# Design review of a minibinder against a bdelloid actin maturation protease

An asparagine in a loop of the target, the actin maturation protease from Bdelloidea, distinguished this site: both the N-terminus and helix 2 of the 70-residue starting binder converged on it. All structures and binding effects described here were computed, not measured.

Target sequence: METWPEEVVRAFNRSKFNRDETKKYELVLYKPIEPILQEGPQCGIVALAMAMNNHSCNVKVQSIFEKAKELLYTIQGELFDGKEVLESYANYSYRFTCLARVIPHLCEQFNLTATVHQWAKVTDLVDCLQSGCICLVPYDSDANHEPCLKKGHRAHWLLVHGYLKELTSSPSNEYDLVLVQHGKSKFLGAFSMLDLFQSNGQLVDIDPKRRIDSEYCLPKDASLKETLCNLFVAI

Starting binder: MNYDLSYEVEEYAEKNPELLFDIYDLIKEFDEDDPEEYKKRFIELLGEYGIPEEIAEKAWESVVRYYGDD

That asparagine was N144. Elsewhere, binder helices 1 and 2 faced target R10, R14 and R19, and the acidic tail reached toward target Q38, K184 and R210. Each round modified the reference, the best design so far, beginning with the starting binder.

Round 1. I27->V shortened a helix 2 residue resting on target A143 and N144. D70->E lengthened the last residue, which contacted target Q38, P41, C43 and Y216 and formed a salt bridge with R210. The modelled interaction got weaker. No reliable pose emerged, and neither substitution could be blamed separately.

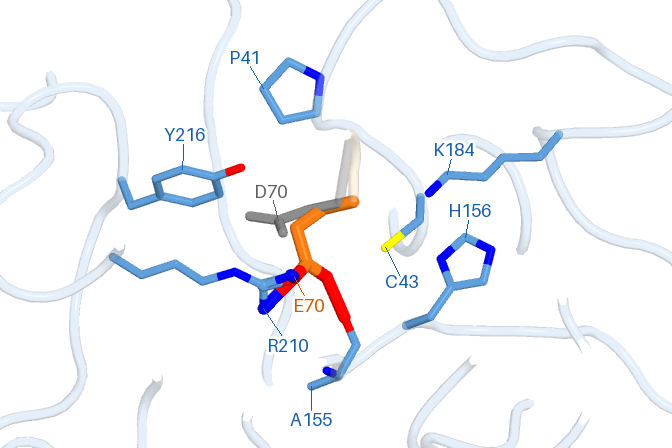
D70->E near target P41, R210 and Y216, with the old side chain gray, the new one orange and target residues blue. Only one of the repeated predictions is pictured each time, with dashes for its possible hydrogen bonds; the discussion ignores those that don't recur across predictions.

Round 2. N2->Y replaced a loop residue that hydrogen-bonded to target N144 and E146 and touched H145 and F191. Predicted binding was about the same, and N2 stayed. The tyrosine lay against target E146, G189, A190 and F191, with hydrogen bonds to S185 and A190. These may have offset losses that included the N144 bonds and binder D25's salt bridge to target R19.

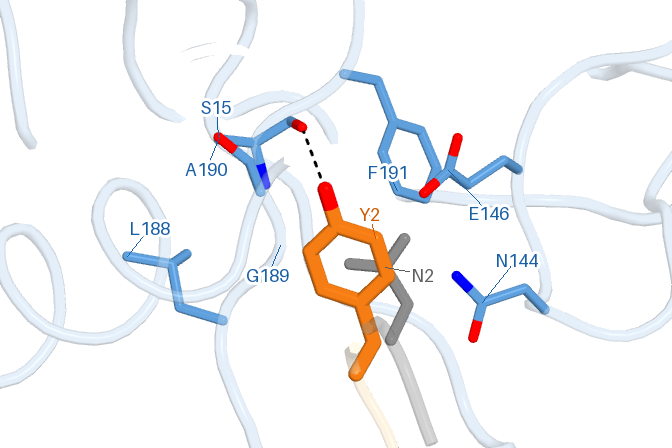
N2->Y among target N144, E146, A190 and F191.

Round 3. N2->D turned the same amide, bonded to target N144 and E146, into a carboxylate. This weakened the modelled interaction and left no dependable pose. An aspartate side chain cannot donate hydrogen bonds and, unlike neutral asparagine or tyrosine, may have been repelled by target E146.

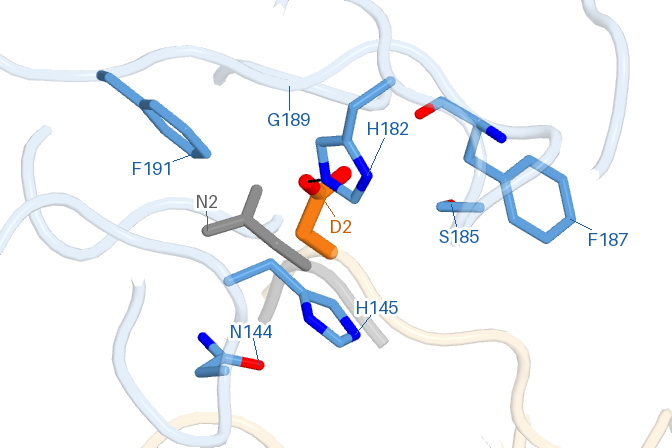
N2->D beside target N144, H145 and F191.

Round 4. F21->L, Y66->L and D70->E came together. F21 in helix 2 had leaned on target R19, Y66 in helix 4 on target Q38 and K184, and D70 had paired with target R210. The modelled interaction came out weaker. Loss of aromatic packing was a possible cause, but the pose was too uncertain to tell.

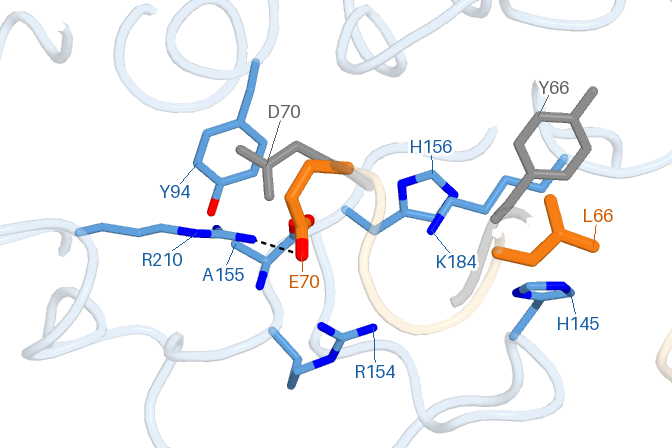
D70->E and Y66->L with target R154, K184 and R210.

Round 5. P17->R changed a helix 2 residue with no steady target contact. The modelled interaction got stronger, and this design became the reference. The arginine formed a salt bridge with target E21 and a hydrogen bond to the backbone of target N18. Its long, positive side chain probably helped by reaching partners unavailable to proline.

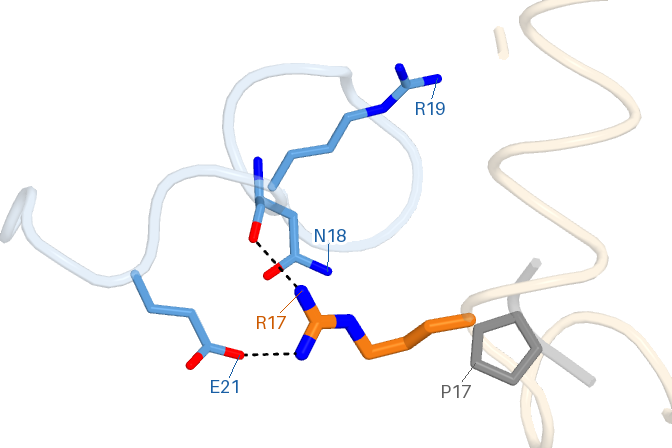
P17->R with target N18, R19 and E21.

Round 6. D25->H replaced the helix 2 acid paired with target R19. The modelled interaction held level, and D25 was retained. Histidine found no lasting partner, while binder N2 traded its bonds to target N144 for bonds to H182 and F187. Either the salt bridge mattered little or this rearrangement compensated.

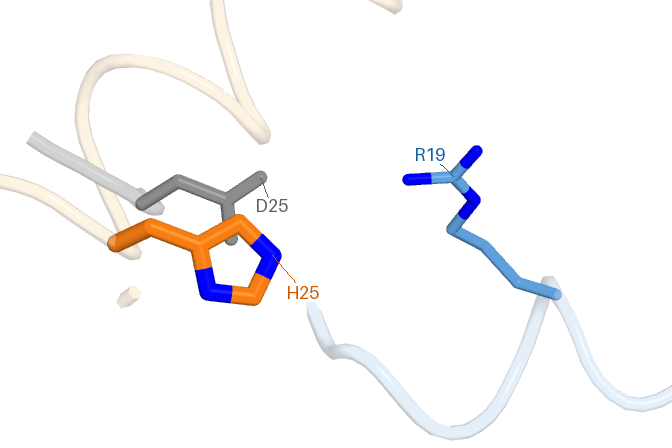
D25->H next to target R19.

Round 7. E10->W and D70->Q removed two acids, one in helix 1 paired with target R10 and R14, the other in the tail paired with target R210. The result was a weaker modelled interaction. In a shifted pose, tryptophan merely rested on target R14 and glutamine on R210, and binder K28 lost its salt bridge to target D142. Reduced charge pairing was a likely cause, though neither substitution was tested alone.

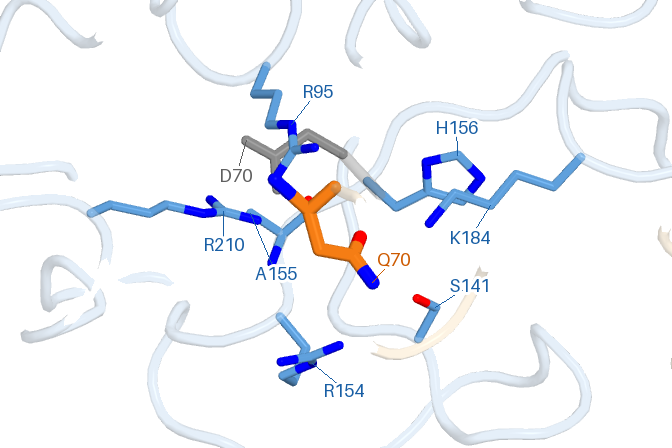
D70->Q near target R154, K184 and R210.

Round 8. Y7->E placed an acid at a helix 1 position that had no stable contact with the target. The modelled interaction strengthened, so E7 entered the reference. The glutamate made no stable contact either, leaving the gain unexplained, although longer-range attraction to this largely basic site was conceivable.

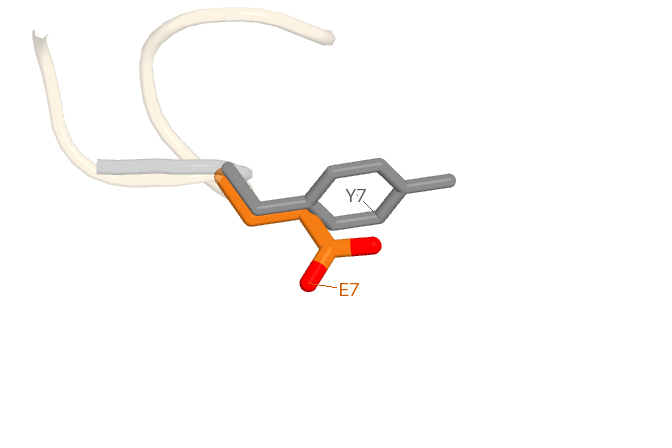
Y7->E, with no target residue close enough to draw.

Round 9. E10->D shortened the acid bridging target R10 and R14. In the tail, D69->M changed a residue whose backbone bonded to target K184, and D70->E extended the partner of target R210 and Y216. Together they gave a stronger modelled interaction, and all were carried forward. D10 still paired with target R14, E70 kept its bonds to target R210 and Y216, and M69 added packing against target Q38, G40 and K184. Extra packing with the salt bridges largely preserved may have helped, but individual contributions were unresolved.

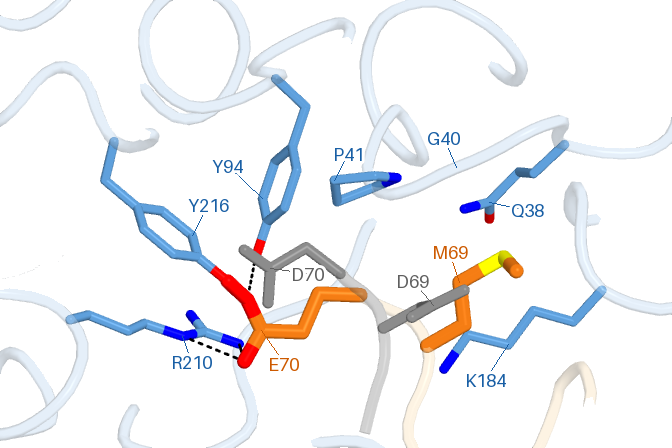
D70->E and D69->M among target Q38, G40, K184, R210 and Y216.

Round 10. E32->R reversed the charge of a loop residue paired with target R154, while M69->D restored an acid where methionine had touched target Q38, G40 and K184. The modelled interaction grew stronger, and both joined the reference. R32 hydrogen-bonded to the backbone of target D142, despite lying near positive R154, and binder D69 took over the R154 salt bridge, though close to target D207. Binder E14 also paired with target R10, while E70 let go of target R210 and Y216. The exchange of partners suggested that the substitutions cooperated.

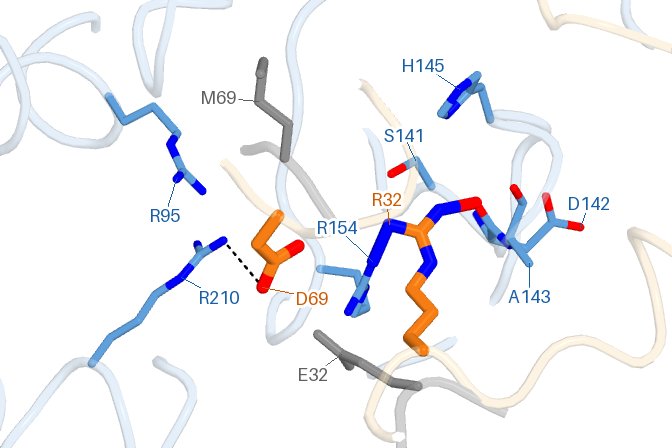
M69->D and E32->R around target D142 and R154.

Round 11. Y66->D replaced the helix 4 tyrosine that lay against target K184 and hydrogen-bonded to the backbone of Q38. The modelled interaction became much weaker. Aspartate bonded to target K184 only through its backbone, and binder R32 lost its hold on target D142 and R154. The large ring probably helped seat this whole region, which a short acid could not do even beside a lysine.

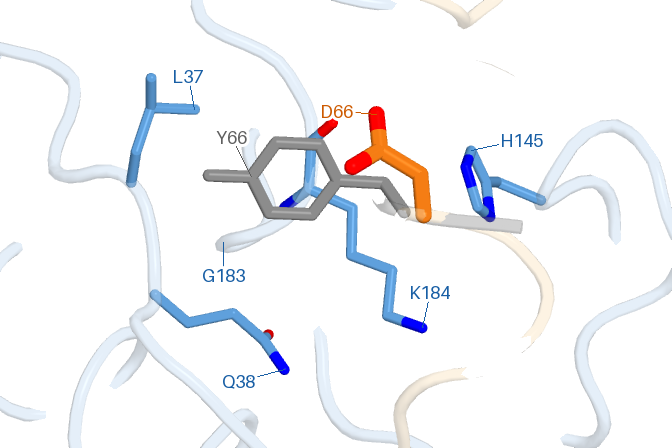
Y66->D near target Q38 and K184.

Round 12. F21->Y added a hydroxyl to the helix 2 ring touching target N18 and R19. Little changed in predicted strength, and F21 remained. Tyrosine preserved the packing and backbone bond to target R19, suggesting that either ring served.

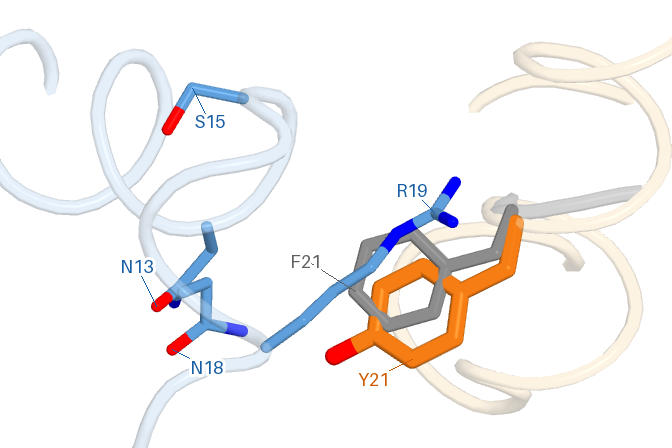
F21->Y beside target N18 and R19.

Round 13. E70->D shortened the terminal residue, by then held only by a backbone bond to target Q38. The modelled interaction was essentially unchanged, so the reference stood. Aspartate kept that bond, touched target P41 and paired with K184. These added contacts brought no evident benefit, perhaps because the tail had several comparable arrangements.

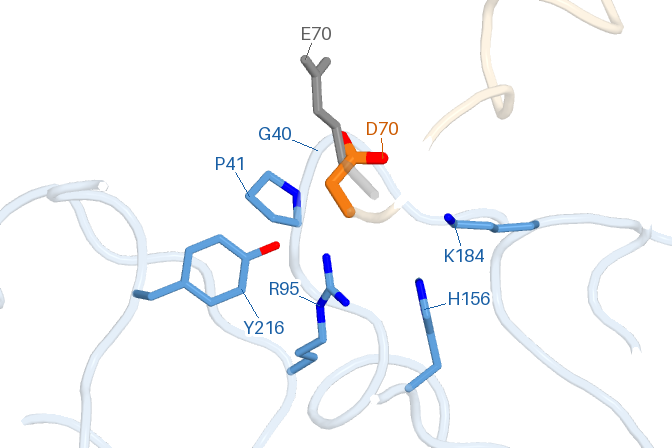
E70->D with target P41 and K184.

Round 14. F21->Y and E70->D were combined, at positions contacting target N18 and R19, and target Q38, respectively. Predicted binding stayed comparable, and neither was adopted. Y21 gained a hydrogen bond to target N18 as binder R17 lost its own, possibly an even trade. D70 contacted target Q38 and P41.

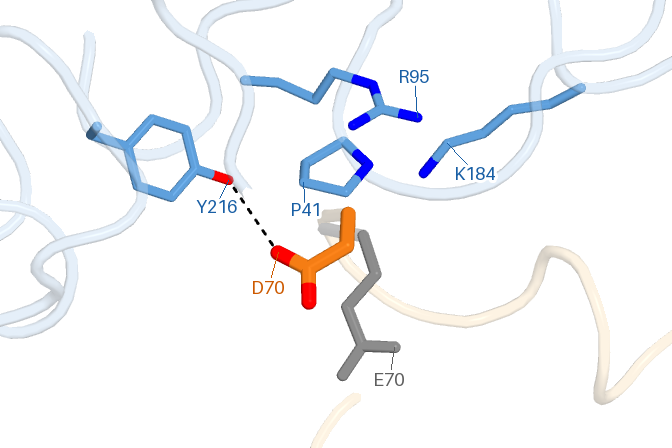
E70->D near target P41, R95, K184 and Y216.

Round 15. N2->S shortened a partner of target N144, Y66->D removed the ring on target K184, and E70->D altered the terminus bonded to target Q38. A far weaker modelled interaction followed. Serine kept most of the asparagine's contacts, D66 made only a backbone bond to target K184, and D70 moved to target R154 and H156. Binder R32 again lost its grip on target D142 and R154. The resemblance to round 11 pointed to Y66->D as the main cause.

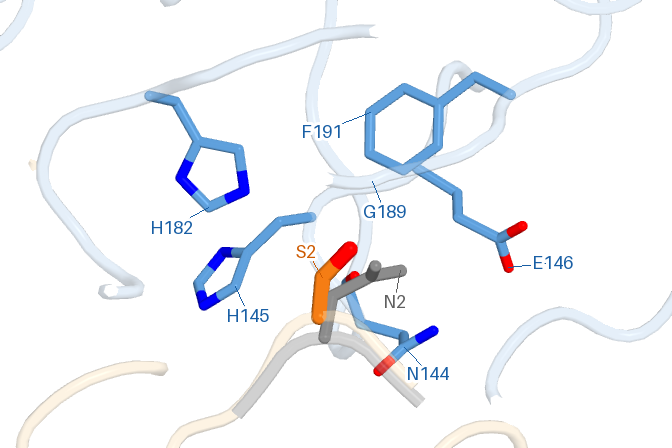
N2->S among target N144, H145 and F191.

Round 16. S6->Y enlarged a loop residue without a steady target partner, alongside F21->Y at target N18 and R19 and E70->D at target Q38. The modelled interaction weakened. Y6 found no partner, and although D70 regained its original contacts, binder N2 loosened its hold on target N144. Since the other two substitutions were neutral in round 14, the bulk of Y6 probably disturbed the N-terminal loop.

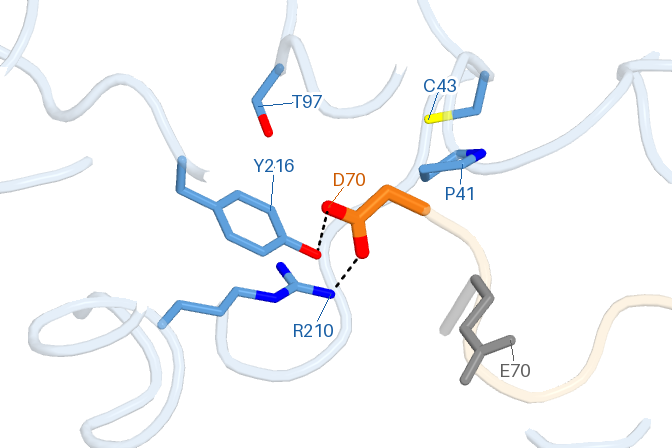
E70->D near target P41, C43, R210 and Y216, with the old binder laid onto the new pose.

The best design was the reference from round 10, carrying Y7->E, E10->D, P17->R, E32->R and D70->E. Its modelled interaction was much stronger than that of the starting binder, and its interface was confidently predicted.

Final binder: MNYDLSEEVDEYAEKNRELLFDIYDLIKEFDRDDPEEYKKRFIELLGEYGIPEEIAEKAWESVVRYYGDE

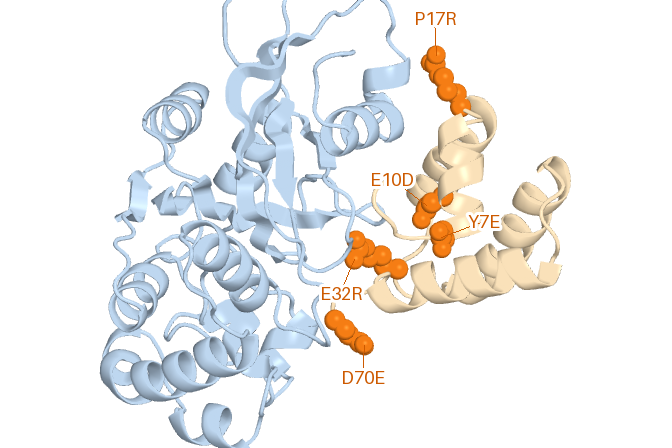
The final complex, with the target pale blue, the binder pale orange and side chains that differ from the start as orange spheres.

The predictions most clearly favored tyrosine at binder position 66, against target Q38 and K184, and arginine at 17, reaching target N18 and E21. Glutamate at 7 also helped, without direct contact. Evidence from combined substitutions supported an acid at 10 facing target R14, and binder R32 with D69 around target D142 and R154. Position 2, beside target N144 and E146, suited neutral asparagine or tyrosine. Position 21 accepted phenylalanine or tyrosine, 25 tolerated histidine, and 70 took either acid in the final background. The predictions argued against aspartate at 2 or 66, removing the acids at 10 and 70 together, and probably a bulky ring at 6.